User: The target is a DUF4288 domain-containing protein from Verrucomicrobiota, and the binder is a nanobody; residues are numbered in order along each chain shown.
Target sequence: MQGWYSVRSVFRSDRTEDGQPRRSFEERVVLFRAASFEDALAKGEVEAKCYSAHAADSPHYHMLDHLVAYYIHSDEVLCDGDEVWSCFRDMDTSDELFLKKIFEDENESLTNVWRQKPEA
Starting nanobody, the first baseline: QVQLVESGGGLAKPGGSLRLSCVATGTTGRLYPGGWYRQAPGKDRELVAEITYDGDTIYADSVKGRFTISRDDAKNAVYLQMSDLKSEDTAVYYCNIALIYDGDDYYRFRRYWGQGTRVTVSS

Here is the predicted structure of the unmutated complex.
């Protein structure tokens, strides 16, 4: 029986900016029809390897060895409001510090690094 | 803390046999099989054999018919039986396996590399 799964994969982009080495990390979440978590992870790992091999910065774009599969509680057709991903972080911190540490300032880019590459 | 314990390498004569073992310890995860890779001096790491979570096997052309990959889920182990060894099989062999951690809503997957096991085939 097939269901919807999200699989999160993680990548590192190595690049040079203004003569200095830079590292960026991309978290991607991709939907799969799958028969189980194991099937979703297998499909997710294949997709992630293909993505890193065909990315614009292919020699400098690396899949990391960590994936998470998440079961989507929906019918065969995804609709508005369906939850396609959720993540919990257990941290003993204030709201402001959590937001700054995880999402704000210099910790999360609003630019897709895959589309910004230096000339080779 | 996860550790991959590799064993079974060493020196062999052409035509001989070795059995490589890779056991995941220090974990509550369960085996999601992977494979064996090898790297000869001055060359890139290459796939030797892979076993999938559902039991399919894949072999490099250079080892088909001579090497057999297998798994033991109870021990979180993957094995590579190497027969009819040739001098070109000389390399450092790396185990690559994944462990799955089953949650109610999330399955976490983490892939690990062994430290490498040296295999030398010489006359």
């Amino acid at each position: 029986m097939q269901g919807w799964y999200s699989v999160r994969s993680v990548f590192r982009s190595d690049r040079t900016e203004d003569g200095q080495p830079r590292r960026s990390f991309e978290e991607r979440v991709v939907l799969f029809r799958a028969a189980s978590f194991e099937d979703a992870l297998a499909k997710g790992e294949v997709e992630a390897k293909c993505y890193s091999a065909h990315a614009a910065d292919s020699p400098h774009y690396h899949m990391l060895d960590h994936l998470v599969a998440y079961y989507i509680h929906s019918d065969e057709v995804l609709c508005d409001g369906d939850e396609v991903w959720s993540c919990f972080r257990d941290m003993d911190t204030s709201d402001e510090l959590f937001l700054k540490k995880i999402f704000e300032d210099e910790n999360e880019s609003l630019t897709n690094v895959w589309r910004q590459k230096p000339e080779a | 803390q996860v550790q991959l314990v590799e064993s079974g390498g060493g020196l062999a004569k052409p035509g001989g046999s070795l059995r490589l073992s890779c056991v995941a310890t220090g974990t509550t995860g369960r085996l999601y099989p992977g494979g064996w890779y090898r790297q000869a001096p001055g060359k890139d790491r290459e796939l030797v054999a892979e076993i999938t979570y559902d039991g399919d096997t894949i072999y490099a052309d250079s080892v088909k018919g001579r090497f057999t990959i297998s798994r033991d889920d109870a021990k979180n182990a993957v094995y590579l039986q190497m027969s009819d060894l040739k001098s070109e099989d000389t390399a450092v062999y790396y185990c690559n396996i994944a462990l799955i951690y089953d949650g109610d809503d999330y399955y976490r997957f983490r892939r690990y590399w062994g430290q490498g096991t040296r295999v030398t085939v010489s006359s």
Nothing here was measured in a lab: the structures are computed, and each effect was called from a structure prediction model's interface score.
In the first round, Tyr32Pro in CDR1 comes with Phe109Tyr in CDR3. Compare this variant with the baseline: which is predicted to bind the target more tightly?

Expert: The baseline, by a large predicted margin. Its Tyr32 side chain hydrogen-bonds to the backbone of the target's Glu38 and Ala42 and rests against Glu38. Its Phe109 lies against target Leu41, Glu45 and Leu67, while its backbone pairs with Leu67. The variant has no pose reliable enough to read new contacts from. Proline offers neither an aromatic ring nor a hydroxyl, which may be part of the problem, but the two swaps can't be separated. The baseline stays as it was.

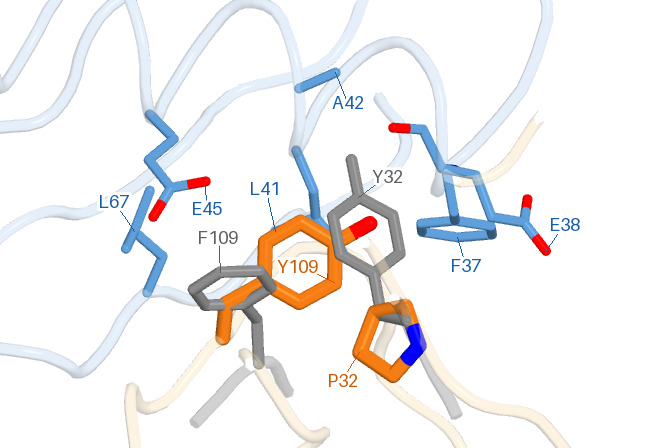
Phe109Tyr and Tyr32Pro laid onto the earlier design's pose, with the old side chains gray, the new ones orange, and target residues including Glu38, Leu41 and Leu67 blue. The close-ups each come from a single predicted structure, whose polar contacts are dashed; the text counts only contacts that most of the models share.

User: Next, Arg30Lys in CDR1 and Arg108Asn in CDR3. With respect to the target, is this variant predicted to bind more tightly than the baseline?

Expert: No; predicted binding is much weaker. In the baseline, Arg30 forms a salt bridge with the target's Glu38, and Arg108 packs against His66 and Val68 on a target strand. Again the variant's pose is too uncertain to interpret. Lysine keeps the positive charge, so charge alone doesn't explain the loss; the shorter, uncharged Asn108 may cover less of the strand. Both arginines remain.

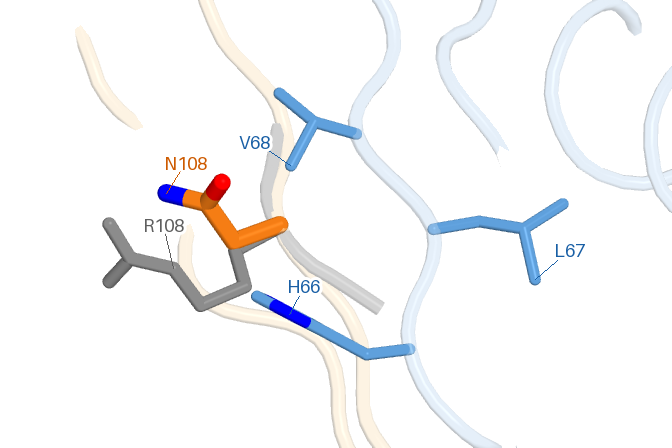
Arg108Asn beside the target's His66, Leu67 and Val68.

User: Now Tyr32Asn with Phe109His. My colleague thinks this variant would bind more poorly than the baseline. Would you agree?

Expert: Yes, your colleague's view matches the prediction, and the drop is large. The same two baseline contacts are at stake: Tyr32 at Glu38 and Ala42 on the target helix, and Phe109 at Leu41, Glu45 and Leu67. No trustworthy pose shows what replaces them. Both new side chains are smaller and more polar than an aromatic ring like phenylalanine's, a plausible mismatch for the greasy parts of this surface. The baseline is unchanged.

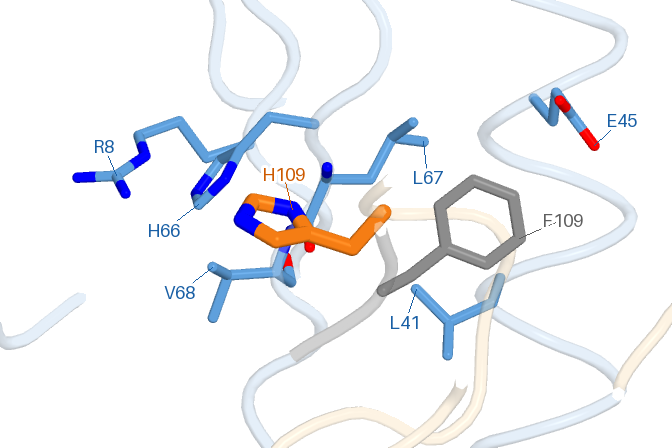
Phe109His laid onto the earlier design's pose, near the target's Leu41, Glu45 and Leu67.

User: Then Arg30Leu and Arg108Tyr together. Compare this variant with the baseline: which has the tighter predicted binding?

Expert: The baseline does, by a wide predicted margin. Leucine has no charge, so it cannot keep Arg30's salt bridge with target Glu38, a likely contributor to the loss. What Tyr108 does against His66 and Val68 can't be read, because the modelled pose is not dependable. The blame therefore stays shared, and both arginines are kept.

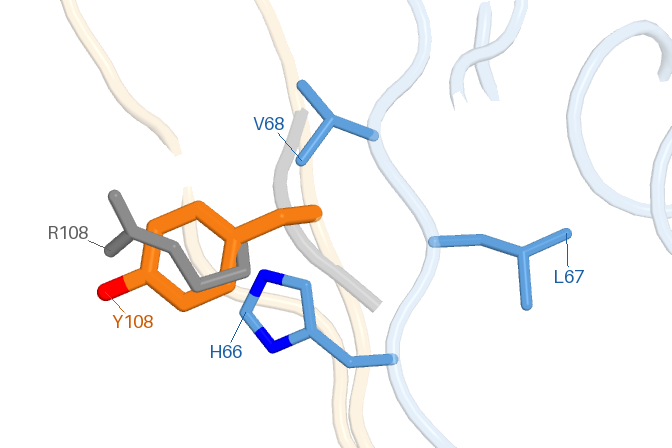
Arg108Tyr beside the target's His66, Leu67 and Val68.

User: Two CDR3 swaps next: Tyr107Gly and Phe109Val. Is this variant predicted to bind the target more tightly than the baseline?

Expert: No, it is predicted to bind far more weakly. Baseline Tyr107 packs on the target's Phe37 and pairs backbone to backbone with Ala69; Phe109 covers Leu41, Glu45 and Leu67. The variant's placement is too uncertain for a contact comparison. Glycine has no side chain to cover Phe37, which probably hurts, though valine's smaller bulk may matter too. Neither swap is carried forward.

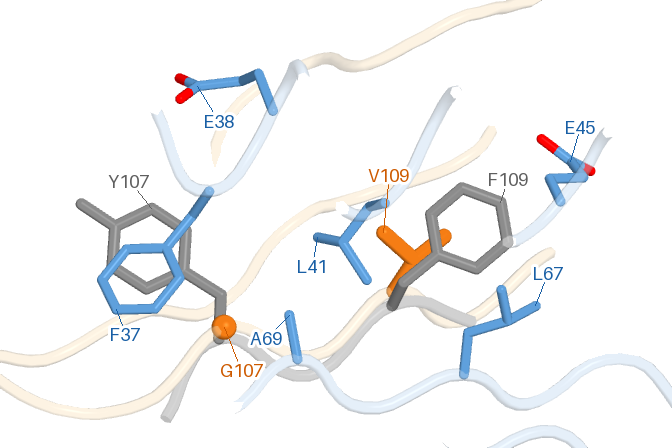
Tyr107Gly and Phe109Val near the target's Phe37, Leu41, Leu67 and Ala69.

User: Gly29Asp in CDR1 is now paired with Phe109Leu in CDR3. Is my colleague justified in expecting poorer binding than the baseline?

Expert: No, this variant is predicted to bind more strongly. Leu109 still packs on target Leu41 and keeps the backbone pairing with Leu67, but gives up the side-chain packing on Glu45 and Leu67. Leucine is greasy and flexible, which may suit Leu41 well enough to compensate. Residue 29 has no steady target contact before or after, so its share is unclear. Asp29 and Leu109 both enter the baseline.

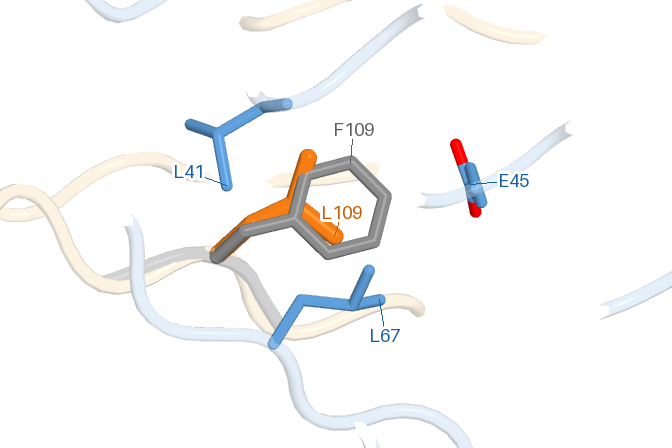
Phe109Leu beside the target's Leu41, Glu45 and Leu67.

User: From that new baseline, take Arg30Asp and Arg110Ser. Which is predicted to bind more tightly, variant or baseline?

Expert: The baseline; the variant is predicted to be plainly weaker. Arg30's salt bridge with target Glu38 disappears, and a negative aspartate would be expected to repel that glutamate. In CDR3, the Arg110 side chain had hydrogen-bonded to Asp65's backbone and packed on His66, whereas Ser110 makes only marginal contact with either. Tyr107 gains contacts with Glu38 and Leu41, but Ile100 loses Leu41 and Tyr106 loses Ser86. The arginines stay.

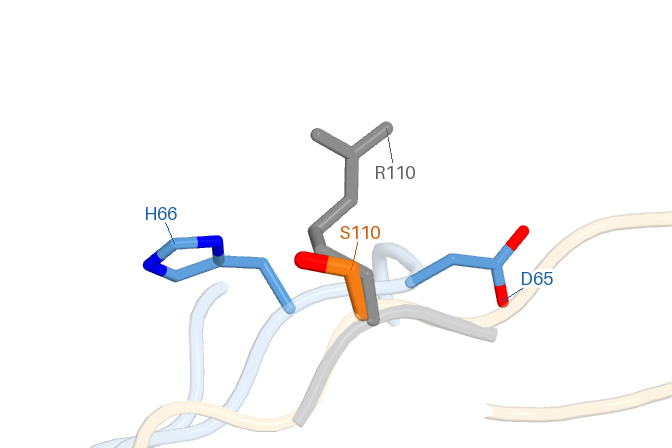
Arg110Ser beside the target's Asp65 and His66.

User: The next round joins Tyr32Phe in CDR1 with Ala98Gly in CDR3. Does this variant have tighter predicted binding than the baseline?

Expert: Yes, it is predicted to bind more tightly. Phe32 loses tyrosine's hydrogen bonds to the backbone of target Glu38 and Ala42, but packs on both residues. Leu109 also picks up Leu67, and Arg30 now packs on Glu38. A purely greasy ring may fit beside Ala42 better than one carrying a hydroxyl. Residue 98 has no steady target contact in either version, so any effect of glycine there would be indirect. Phe32 and Gly98 join the baseline.

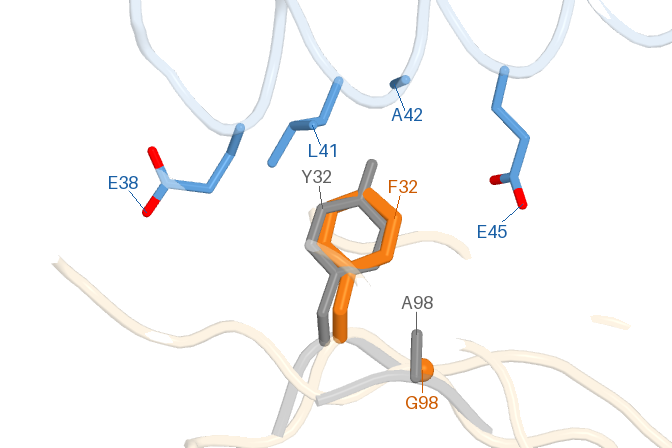
Tyr32Phe and Ala98Gly, with the target's Glu38, Leu41, Ala42 and Glu45.

User: Tyr107Phe and Arg111Gly, both in CDR3, come next. My colleague expects poorer binding than the baseline; what do the predictions say?

Expert: They agree with your colleague, and the predicted loss is large. Baseline Arg111 forms a salt bridge with target Glu45, packs on Asp65 and pairs with it through the backbone. Glycine cannot make that salt bridge, a likely reason for some of the loss. Phe107 keeps an aromatic ring but loses the hydroxyl; with no dependable pose, its effect at Phe37 and Ala69 is unknown. Tyr107 and Arg111 remain.

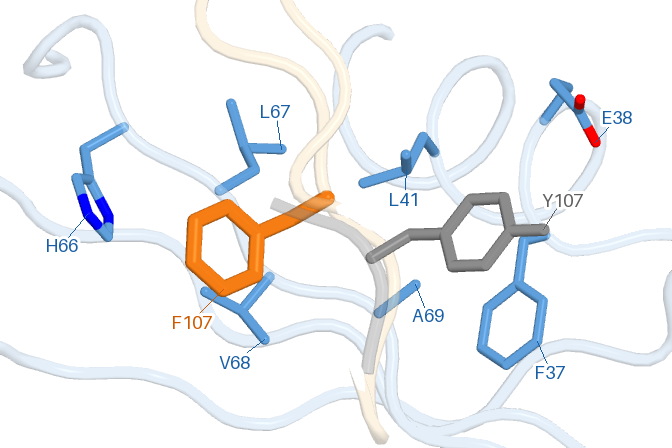
Tyr107Phe laid onto the earlier design's pose, near the target's Phe37, Glu38 and Ala69.

User: Now Asp29Gly, which restores the original residue, along with Asp105Gly in CDR3. Compare this variant with the baseline: which should bind more tightly?

Expert: Neither; their predicted binding is about equal. Asp105 had packed on target Tyr70 and hydrogen-bonded to His73, and Gly105 loses both. It does keep the backbone pairing with Tyr71, which may be the more important part of this contact. Elsewhere, Phe32 gains Leu41 and Tyr107 gains Glu38, while Tyr106 loses Ser86. Residue 29 still has no steady contact. With no predicted gain, the baseline keeps both aspartates.

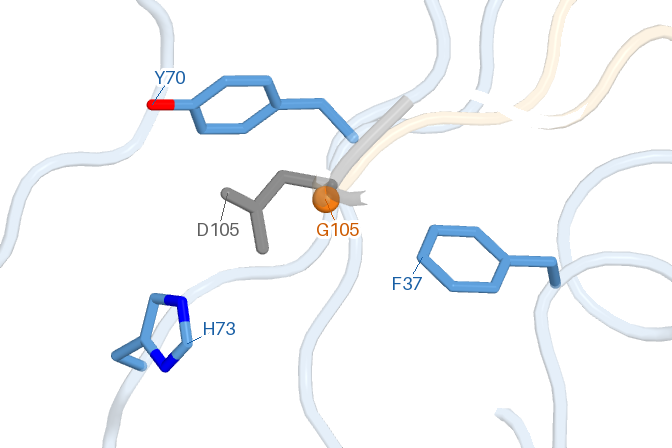
Asp105Gly near the target's Phe37, Tyr70 and His73.

User: Ile58Thr in CDR2 and Arg108Asp in CDR3 are next. Is the variant predicted to bind more tightly than the baseline?

Expert: Yes, tighter binding is predicted. Asp108 still packs on target His66 and Val68, and adds a hydrogen bond to His66. A small acidic side chain may suit a histidine neighbor better than the long, positive arginine did. Phe32 also reaches Leu41, and Tyr107 reaches Glu38, even as Tyr106 gives up Ser86. Residue 58 has no steady target contact either way, so its role is open. Thr58 and Asp108 go forward.

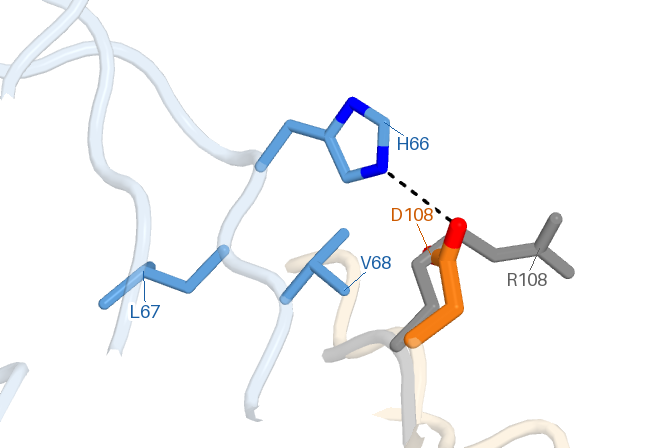
Arg108Asp beside the target's His66, Leu67 and Val68.

User: With those in place, consider Asp105Pro and Arg111His. Is my colleague's forecast of poorer binding than the baseline borne out?

Expert: Yes, the prediction is for much weaker binding. Pro105 packs on target Tyr70 but loses both the His73 hydrogen bond and the backbone pairing with Tyr71. Proline's backbone has less hydrogen-bonding capacity than other residues', which fits that loss. His111 replaces the salt bridge to Glu45 with a hydrogen bond, while keeping its contacts with Asp65. The baseline retains Asp105 and Arg111.

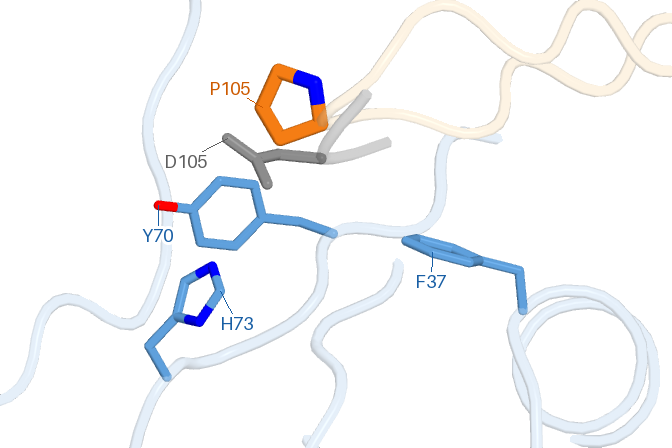
Asp105Pro near the target's Phe37, Tyr70 and His73.

User: Next come Tyr53His in CDR2 and Leu109Lys in CDR3. Which has the tighter predicted binding, this variant or the baseline?

Expert: The baseline, by a large predicted margin. Tyr53 packs on target Glu38, Asp39 and Ala42 and hydrogen-bonds to Asp39; His53 keeps only Glu38. Lys109 holds on to Leu41 and the Leu67 backbone pairing, and even gains a salt bridge with Glu45. That extra bridge doesn't rescue the variant, perhaps because a charged side chain sits poorly beside greasy Leu41. The contacts don't divide the loss between the swaps, and neither is kept.

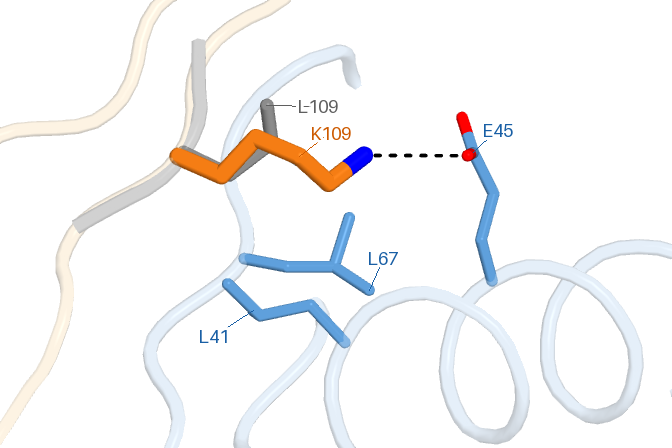
Leu109Lys beside the target's Leu41, Glu45 and Leu67.

User: Tyr53Glu is then paired with Asp104Asn in CDR3. Does the variant bind the target more tightly than the baseline, as predicted?

Expert: No, its predicted binding is weaker. Glu53 touches only target Glu38, losing Asp39 and Ala42. Putting a negative side chain near two acidic residues probably costs something through repulsion. Residue 104 makes only fleeting contact with Phe37 in both versions, so the visible change is at 53, although the pairing leaves some doubt. Tyr53 and Asp104 stay.

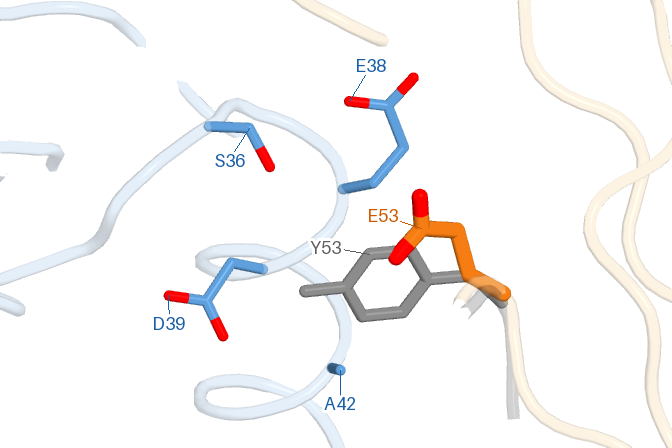
Tyr53Glu near the target's Ser36, Glu38, Asp39 and Ala42.

User: Finally, Asp105Met with Arg111His. My colleague thinks it binds more poorly than the baseline. Do you?

Expert: Yes, weaker binding is predicted, though the drop is smaller than with Asp105Pro and the same Arg111His. Met105 packs on target Tyr70 and keeps the Tyr71 backbone pairing, but loses the His73 hydrogen bond. His111 again trades the Glu45 salt bridge for a hydrogen bond. Since the two rounds differ only at 105, methionine is predicted to be less harmful than proline there, perhaps because the backbone pairing survives. The baseline is unchanged.

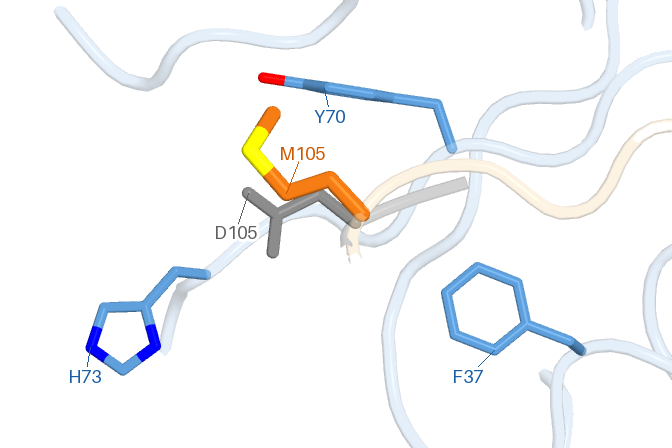
Asp105Met near the target's Phe37, Tyr70 and His73.

User: Which design is the overall best, and how does it compare with the start?

Expert: It is the baseline carrying Gly29Asp, Tyr32Phe, Ile58Thr, Ala98Gly, Arg108Asp and Phe109Leu. Its predicted binding is far better than the starting design's, and its modelled interface is confident.
Final design: QVQLVESGGGLAKPGGSLRLSCVATGTTDRLFPGGWYRQAPGKDRELVAEITYDGDTTYADSVKGRFTISRDDAKNAVYLQMSDLKSEDTAVYYCNIGLIYDGDDYYDLRRYWGQGTRVTVSS

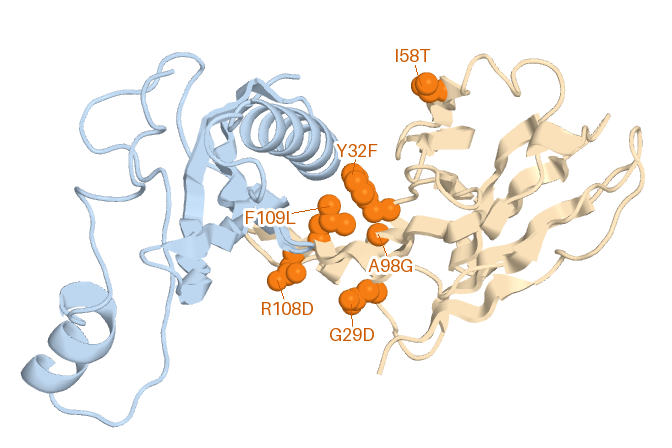
The whole final complex, with the target pale blue, the binder pale orange, and the side chains that differ from the start shown as orange spheres.

User: So what does this target want from a binder?

Expert: The predictions favor greasy contacts on the target's helix, framed by well-placed charges. At 109, leucine against Leu41 does best; tyrosine, histidine, valine and lysine all appear in weaker variants, though each had a partner swap. At 32, phenylalanine is favored, while proline and asparagine accompany large losses. Tyr53 should stay, since histidine and glutamate both lose its contacts with Asp39 and Ala42. Tyr107 also looks worth keeping, although its glycine and phenylalanine swaps were never tested alone.

For charge, keep Arg30 facing Glu38 and Arg111 facing Glu45. Every replacement at these positions came with weaker predicted binding, again always in pairs. Arg110 is a sensible keep beside Asp65 and His66, on thinner evidence. At 108, aspartate beside His66 is favored over arginine, while asparagine and tyrosine appeared only in poor variants.

Position 105 is more forgiving: glycine is predicted to be about as good as aspartate, but proline should be avoided because the backbone pairing with Tyr71 is lost. The changes at 29, 58 and 98 touch nothing steadily, so their value remains unproven. Above all, avoid acidic side chains facing Glu38 and Asp39, and don't assume that an added salt bridge will make up for lost greasy packing.